Biochemist: The target is a DUF3168 domain-containing protein from Microbacterium: MVGYAELRARLENDLLAEIPAGTFQFVPVQKNIDRPSKPTLMLKLSSVSRHVAAQGVLMPTFVLTVISEKTDPGQADQHLDELLDILLAPIQRLRWVAFRGADKVSFQSKYTAYDIQLEALTAIKKAE

The starting nanobody, numbered sequentially along its chain, is: EVQLVESGGGLVQAGGSLRLSCVASGIDIEGGLLAWYRQPPGNERDWVATIYDERTYYADSVKGRFTVSRDNAKNTLYLQMNSLEPEDTATYYCWDWDYNIWGQGTLVTVSS

Folding the sequences together gives this model.
Amino acid sequence: MVGYAELRARLENDLLAEIPAGTFQFVPVQKNIDRPSKPTLMLKLSSVSRHVAAQGVLMPTFVLTVISEKTDPGQADQHLDELLDILLAPIQRLRWVAFRGADKVSFQSKYTAYDIQLEALTAIKKAE
Amino acid sequence: EVQLVESGGGLVQAGGSLRLSCVASGIDIEGGLLAWYRQPPGNERDWVATIYDERTYYADSVKGRFTVSRDNAKNTLYLQMNSLEPEDTATYYCWDWDYNIWGQGTLVTVSS
Repeated sequence: MVGYAELRARLENDLLAEIPAGTFQFVPVQKNIDRPSKPTLMLKLSSVSRHVAAQGVLMPTFVLTVISEKTDPGQADQHLDELLDILLAPIQRLRWVAFRGADKVSFQSKYTAYDIQLEALTAIKKAE
Repeated sequence: EVQLVESGGGLVQAGGSLRLSCVASGIDIEGGLLAWYRQPPGNERDWVATIYDERTYYADSVKGRFTVSRDNAKNTLYLQMNSLEPEDTATYYCWDWDYNIWGQGTLVTVSS
């Protein structure tokens, strides 16, 4: 999938520019986390589909996983709702990205997290 | 609160023209992806036209007859429909990709 590796990097950069400095850390999806001092963000490309309503536009789907560093389940649950609130406005300011939902999940069997579903838009270049 | 409100539908004779409007509130539509869909009686919602930034896209059935545009100052999306045919009879909906919201629809009836 040519060009999609750069797309994830672009989304990471655009998100970093919009989120409050120092609130989160980005780590690679395949990297384990152990006792983080602050919330962790992970971003992965989930799928790519054609947009039925716009020829020449692709819709990559990303999952942005936000993980609370809190170890108490009740504290983590409440903390994640606060983190989601912090992230929604920055996400909505990215005009090429749309928020589609968030689900609470377990991460590494130790942490509570949100998986945030994002759709993005990109143009398909037509061959000439 | 984010809303899309369509207007401009009505009864028109075949060969006639209508302009539909979709006024957005609570969002800024400049540069975004917005679309018109239509739902003929008893059928599913079909894609009609899309605008994304300055690019426009059309379903084959309406190409050359319909024009989608937007007025950023009025935060309004338009659909100019010319050379209307009875098969264009449908409820027309405005859709915003970013918020995944729809308007209530405006009915267009084209009589023969």

Structural biologist: All the structures and binding outcomes we discuss are computed predictions, not measurements.

Biochemist: Would changing the binder's isoleucine 29 to valine and tryptophan 97 to arginine make it bind less well?

Structural biologist: Yes, binding is predicted to weaken. In the starting design, Trp97 in CDR3 lies against a largely nonpolar target patch including Met59, Trp96, Val97 and Leu121, while Ile29 in CDR1 only grazes target Arg95. The variant has no reliable placement. Losing the large ring is the likelier cause, though the substitutions aren't separated.

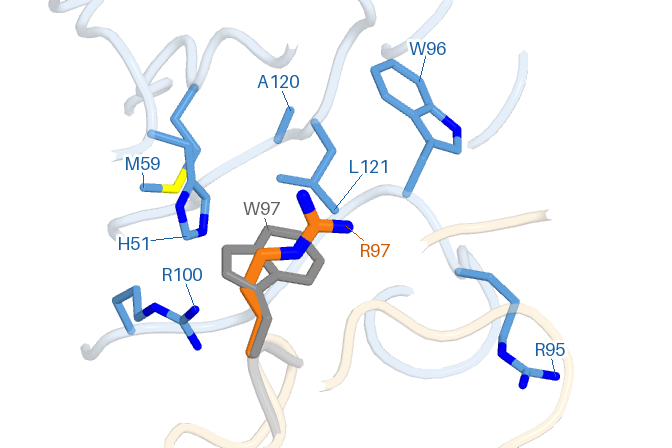
Tryptophan 97 to arginine, overlaid on the earlier pose near target Met59, Trp96 and Leu121, with the old side chain gray, the new one orange and target residues blue. The close-ups each come from a single predicted structure, whose polar contacts are dashed; some don't hold up in repeat predictions, and the text doesn't count them.

Biochemist: Does tryptophan 97 to tyrosine alone hurt or help?

Structural biologist: It hurts predicted binding, and again no convincing pose emerges. Tyrosine is aromatic but smaller, and probably cannot reproduce both tryptophan's broad packing and its hydrogen bond to target Glu119. The starting design remains the parent sequence.

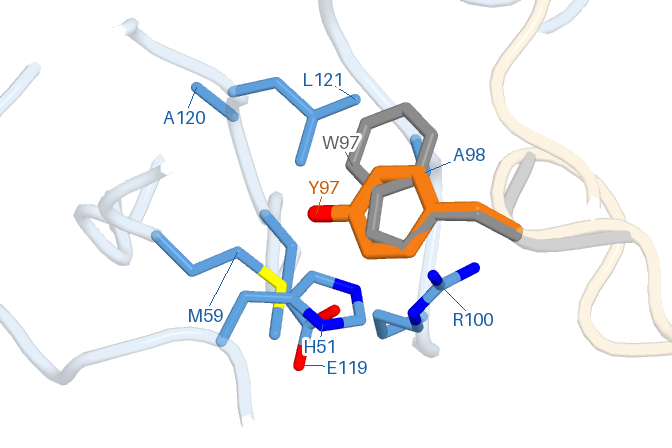
Tryptophan 97 to tyrosine, overlaid on the earlier pose near target Met59, Glu119 and Leu121.

Biochemist: What do aspartate 28 to isoleucine and aspartate 98 to glutamine do to affinity?

Structural biologist: They raise predicted affinity greatly, and both enter the parent sequence. Asp98 in CDR3 offers only a backbone hydrogen bond to target Arg100. Gln98 keeps that and bonds to the target's Arg95 and the backbone of Gln92, Leu94 and Val97. Binder Asp96 also gains a salt bridge to Arg95, although Glu30 loses its bond there. Position 28 keeps its backbone bond to Arg95, so I suspect glutamine matters more: it reaches farther than aspartate and can donate hydrogen bonds.

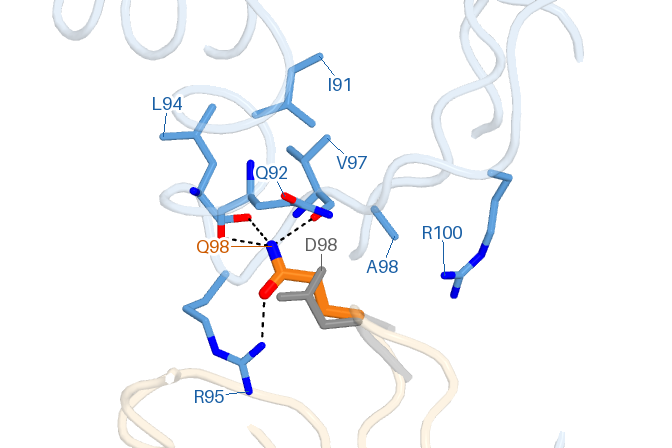
Aspartate 98 to glutamine, with target Gln92, Leu94, Arg95 and Val97.

Biochemist: Would a design with isoleucine 29 to arginine and glutamate 30 to arginine bind less well than that parent sequence?

Structural biologist: Yes, less well in the prediction. Both CDR1 positions merely brush target Arg95, before and after. Elsewhere, binder Ile28, Trp97 and Tyr99 lose contact with target Arg95, Met59 and Gln92, respectively. Added positive charge near Arg95 may be unfavorable.

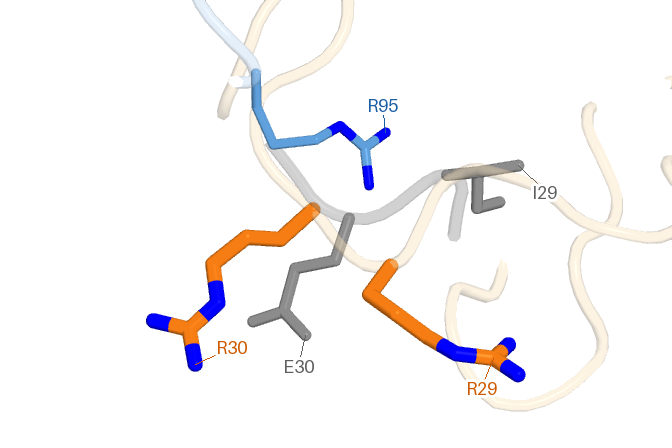
Isoleucine 29 and glutamate 30 to arginine, with target Arg95.

Biochemist: Tell me whether glutamate 30 to glycine with leucine 33 to isoleucine hurts or helps.

Structural biologist: The pair hurts modelled binding. Position 30 stays marginal, and Ile33 in CDR1 meets target His51 and Leu121 just as leucine does, so the contacts don't explain the decline.

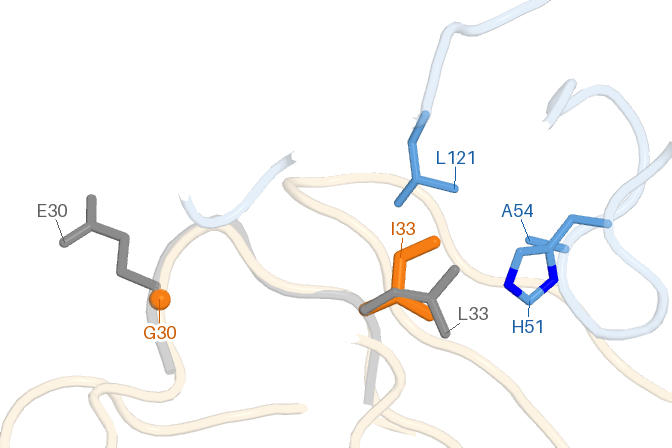
Leucine 33 to isoleucine and glutamate 30 to glycine, with target His51, Ala54 and Leu121.

Biochemist: What happens to affinity with glycine 31 to tryptophan, tryptophan 95 to glutamine and glutamine 98 to tryptophan?

Structural biologist: It is predicted to fall sharply, with no dependable pose. The design gives up the binder's Trp95 ring against target His51 and the Gln98 amide, while adding bulk at position 31 near target Arg95. Any of these could contribute.

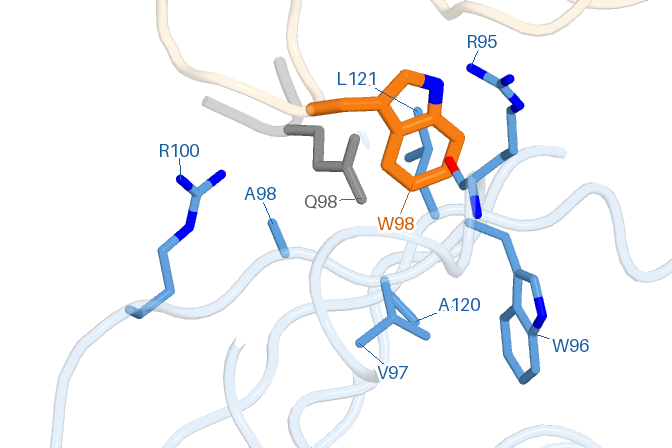
Glutamine 98 to tryptophan, with target Arg95, Trp96, Val97 and Arg100.

Biochemist: Would the tyrosine 52 to tryptophan variant bind less well?

Structural biologist: No, it is expected to bind better, and it becomes the parent sequence. Tyr52 in CDR2 rests on target Val57 and Leu121; tryptophan keeps both and extends to Thr122 and Ala123. Binder Arg55 also reaches Ala123, while Tyr57 trades target Gln55 for Val57. The gain belongs to this single substitution, plausibly because the larger ring covers more nonpolar surface.

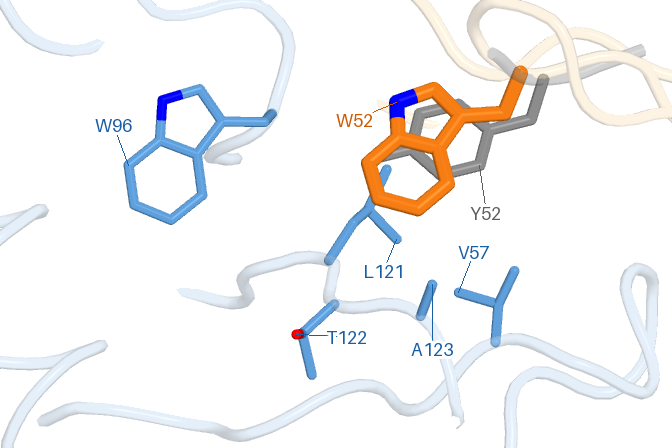
Tyrosine 52 to tryptophan, with target Val57, Leu121, Thr122 and Ala123.

Biochemist: Does glutamine 98 to leucine help or hurt?

Structural biologist: It hurts computed binding. Leucine retains contact with target Ala98 and the backbone bond to Arg100, but its side chain cannot hydrogen-bond to Gln92, Leu94, Arg95 or Val97. The salt bridge from binder Asp96 disappears too. Since leucine is similar in size, this suggests the site rewards glutamine's polar tip.

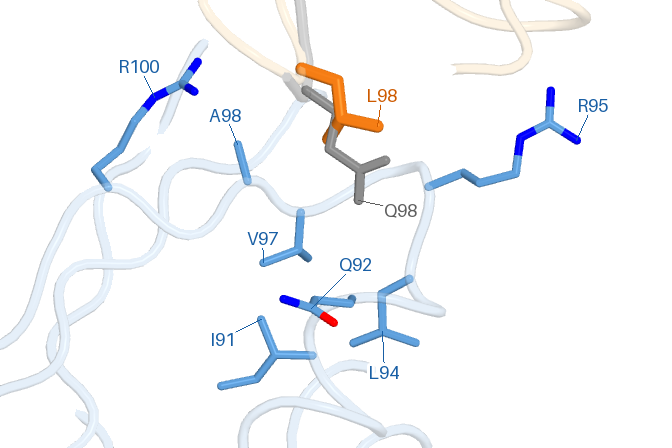
Glutamine 98 to leucine, with target Gln92, Leu94, Arg95 and Ala98.

Biochemist: What does isoleucine 28 to valine do to affinity?

Structural biologist: Nothing meaningful; predicted affinity holds steady, and the parent sequence keeps isoleucine. Either residue bonds to target Arg95 through its backbone, which probably makes trimming the side chain harmless.

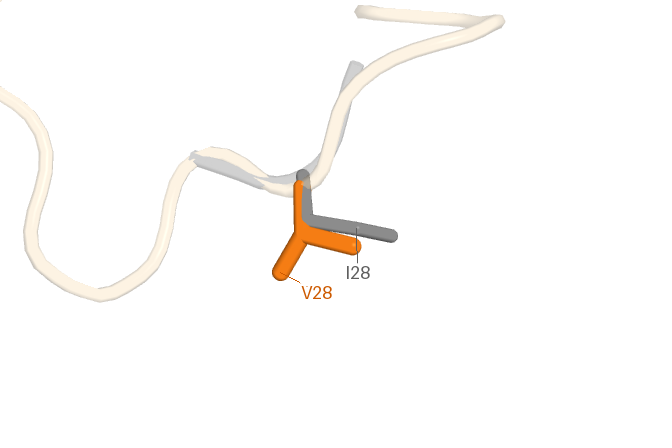
Isoleucine 28 to valine, with no target residue close enough to draw.

Biochemist: Would glycine 32 to lysine, threonine 56 to lysine and tyrosine 99 to phenylalanine weaken binding?

Structural biologist: No, the design is predicted to bind about as well, and isn't carried forward. Lys32 in CDR1 and Phe99 in CDR3 turn glancing contacts into packing against target Arg95 and Gln92, respectively, while position 56 has no lasting contact. Binder Glu30 replaces Ile28 in bonding to Arg95, but the Asp96 salt bridge and Arg55 contact go. Gains and losses may cancel.

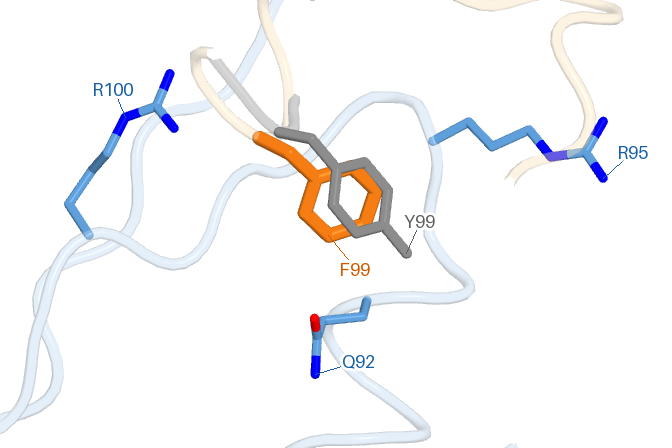
Tyrosine 99 to phenylalanine, with target Gln92, Arg95 and Arg100.

Biochemist: Say whether glycine 31 to aspartate, aspartate 96 to tryptophan and tryptophan 97 to valine hurt or help.

Structural biologist: They hurt predicted binding badly, leaving no trustworthy pose. Replacing binder Asp96 removes the charge that pairs with target Arg95, and valine seems much too small for the patch Trp97 covers. That fits the earlier replacements of Trp97, though the blame can't be divided here.

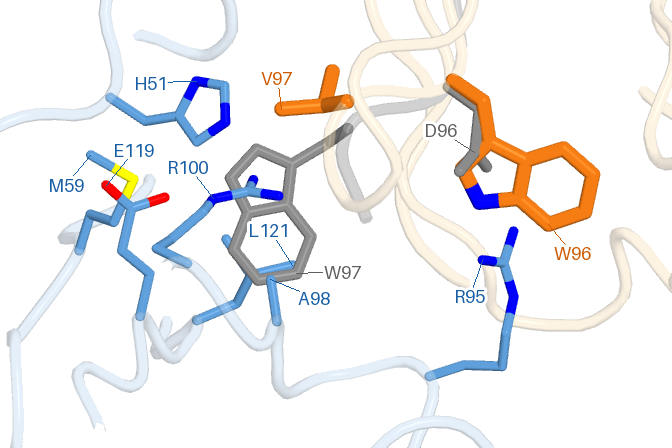
Tryptophan 97 to valine and aspartate 96 to tryptophan, overlaid on the earlier pose near target Met59, Arg95 and Leu121.

Biochemist: How do isoleucine 28 to threonine, glycine 31 to aspartate and glutamine 98 to asparagine affect affinity?

Structural biologist: They lower it steeply in the prediction. Thr28 keeps the backbone bond to target Arg95, and Asp31 settles against that residue. The shorter Asn98 retains much of glutamine's bonding but loses target Gln92 and Ala98, although binder Tyr99 picks up the Gln92 backbone. Reduced reach or lost glycine flexibility might matter, but these modest contact changes don't account for so large a drop.

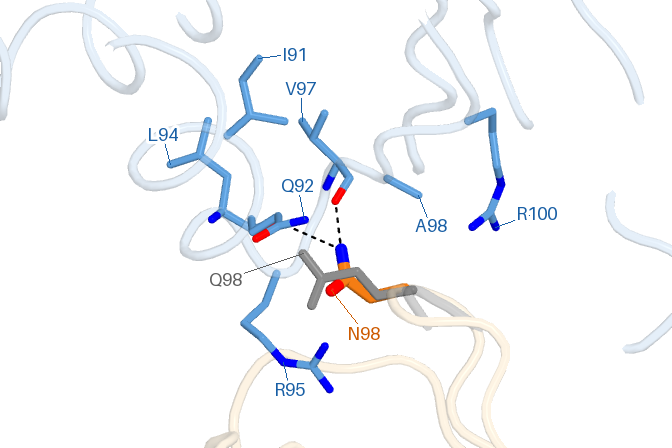
Glutamine 98 to asparagine, with target Gln92, Leu94, Arg95 and Val97.

Biochemist: Would glycine 32 to arginine with tryptophan 52 to tyrosine bind less well than the parent sequence?

Structural biologist: Yes, weaker binding is expected. Tyr52 holds only target Leu121, giving up Val57, Thr122 and Ala123, which agrees with the earlier preference for tryptophan. Arg32 hardly engages target Arg95, and binder Ile28 and Asp96 lose their bonds to it as Glu30 gains its own, so the arginine may share responsibility.

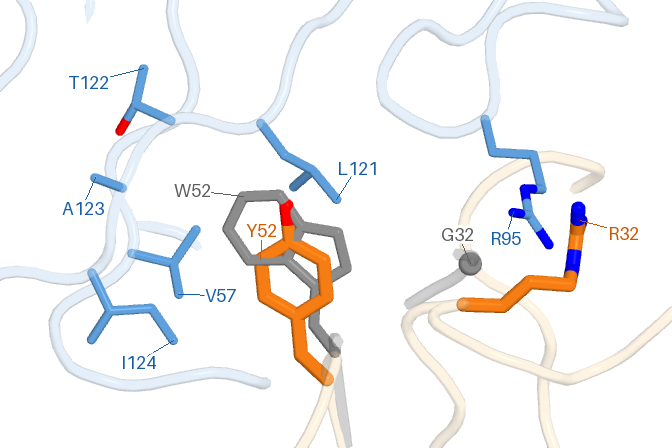
Tryptophan 52 to tyrosine and glycine 32 to arginine, with target Val57, Arg95, Leu121 and Ala123.

Biochemist: Do isoleucine 28 to threonine, tyrosine 57 to phenylalanine and glutamine 98 to arginine hurt or help?

Structural biologist: Together they hurt modelled binding. Arg98 bonds extensively to the target backbone between Ile91 and Val97, and Phe57 in CDR2 stays against target Ala54 and Val57. However, position 28 loses its backbone bond to target Arg95, and binder Asp96 loses its salt bridge. A richer network at one position doesn't guarantee a better design.

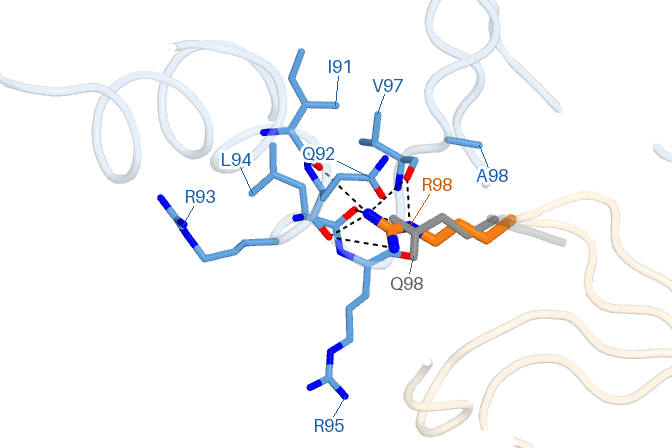
Glutamine 98 to arginine, with target Ile91, Gln92, Leu94, Arg95 and Val97.

Biochemist: What does leucine 33 to glutamine do to affinity?

Structural biologist: It lowers predicted affinity greatly. Glutamine still lies against target His51 and Leu121 and even adds a hydrogen bond to His51, but binder Trp95, Tyr57 and Arg55 lose their packing with target His51, Val57 and Ala123, respectively. Burying a polar amide here probably costs more than the new bond repays.

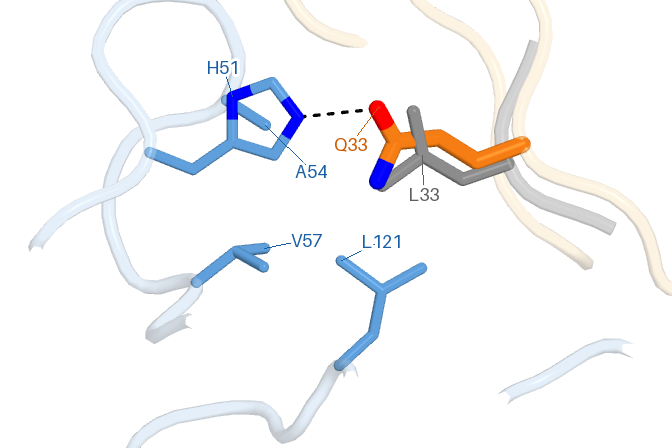
Leucine 33 to glutamine, with target His51, Ala54, Val57 and Leu121.

Biochemist: Would glycine 32 to histidine, aspartate 53 to arginine and glutamine 98 to arginine make binding weaker?

Structural biologist: Yes, far weaker by prediction. In the parent sequence, Gly32 skims target Arg95, Asp53 in CDR2 has no stable contact, and Gln98 supplies its hydrogen-bond network. The variant can't be placed reliably, so the cause is uncertain, though losing glutamine again accompanies a decline.

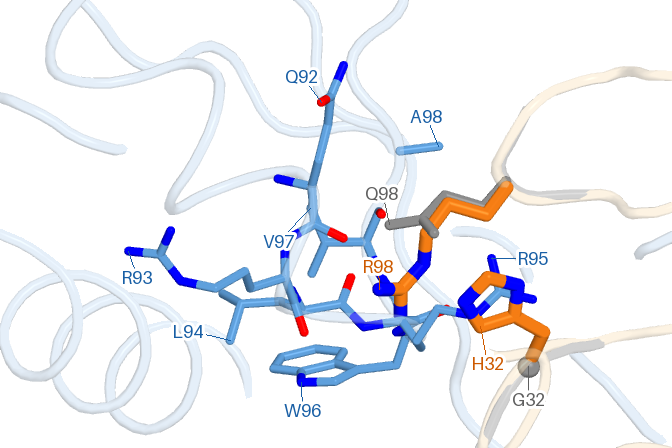
Glutamine 98 to arginine and glycine 32 to histidine, overlaid on the earlier pose near target Gln92, Arg95 and Val97.

Biochemist: Does threonine 50 to tryptophan with tyrosine 57 to glutamine hurt or help?

Structural biologist: Neither; computed binding is about the same, so the parent sequence stands. Trp50 gives up threonine's hydrogen bond to the target's Ala53 backbone but covers Ala54 and Val57, which Tyr57 touches in the parent, while Gln57 meets target Gln55. Binder Trp47 also loses its bond to Ala53, and Leu33 its contact with His51. One CDR2 ring may be compensating for another.

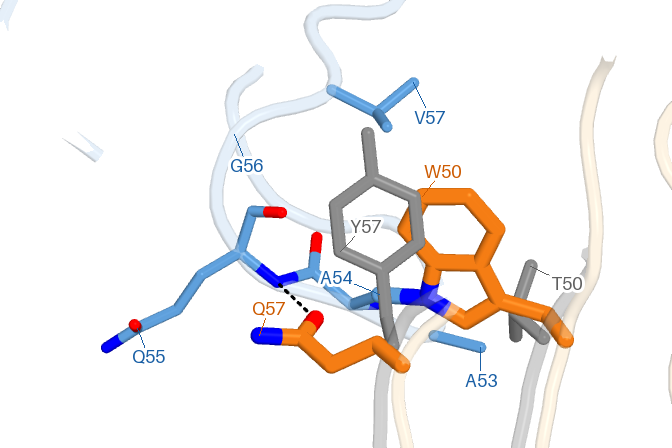
Threonine 50 to tryptophan and tyrosine 57 to glutamine, with target Ala53, Ala54, Gln55 and Val57.

Biochemist: What do isoleucine 28 to glutamate, aspartate 53 to arginine and tyrosine 99 to phenylalanine do to affinity?

Structural biologist: They raise predicted affinity, and all are kept. Glu28 preserves the backbone bond to target Arg95, Arg53 just reaches target Trp96, and Phe99 sits against target Gln92, which tyrosine only grazes. Binder Arg55 loses its contact with Ala123. Closer packing or negative charge near Arg95 could help, but no substitution is isolated, and Phe99 and Arg53 each also appear in a design that doesn't improve.

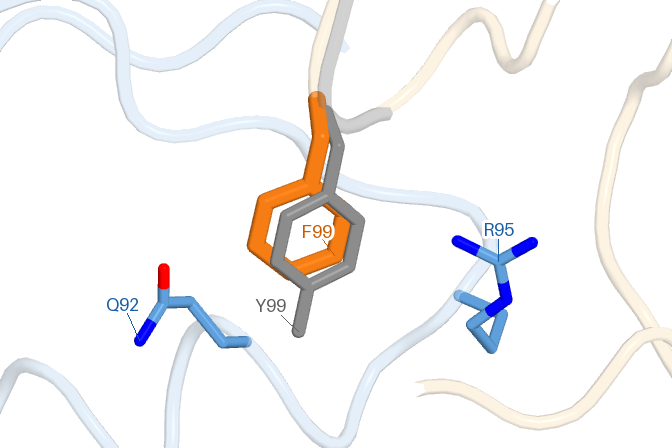
Tyrosine 99 to phenylalanine, with target Gln92 and Arg95.

Biochemist: Which design is best overall?

Structural biologist: That one, which differs from the start by Glu28, Trp52, Arg53, Gln98 and Phe99. It is predicted to bind far better than the starting nanobody, with moderate confidence in the interface. Its sequence is: EVQLVESGGGLVQAGGSLRLSCVASGIEIEGGLLAWYRQPPGNERDWVATIWRERTYYADSVKGRFTVSRDNAKNTLYLQMNSLEPEDTATYYCWDWQFNIWGQGTLVTVSS

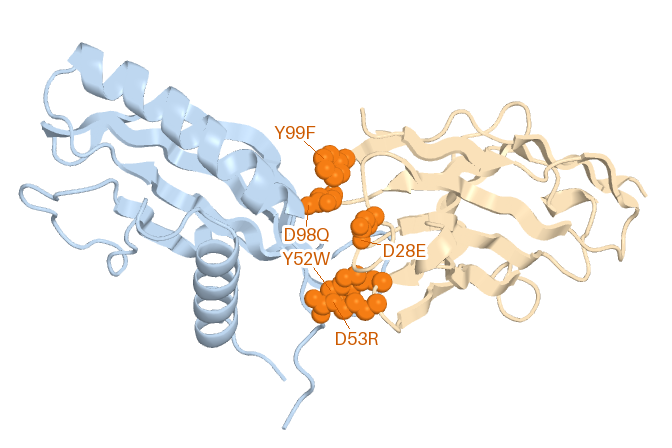
The whole final complex, with the target pale blue, the binder pale orange and side chains that differ from the start as orange spheres.

Biochemist: So what does this target want from a binder?

Structural biologist: The predictions favor a CDR3 combining broad packing with well-placed hydrogen bonds. That means tryptophan at 97 over the target patch around Met59 and Leu121, and glutamine at 98 reaching the target backbone at Gln92, Leu94 and Val97. Alongside them, binder Asp96 pairs with target Arg95 and binder Trp95 meets His51, though neither is tested alone.

They also favor nonpolar leucine at 33 and the large tryptophan ring at 52, both against target Leu121. Binder Trp47, Thr50 and Tyr57 cover the target's Ala53 to Val57 stretch, where some rearrangement is tolerated. Position 28 makes its contact through the backbone and accepts different side chains, and 99 accommodates tyrosine or phenylalanine.

The predictions argue against replacing Trp97 or Gln98, putting a polar amide at 33, or placing arginines together at 29 and 30. They also caution against gaining a hydrogen bond at the expense of the surrounding contacts.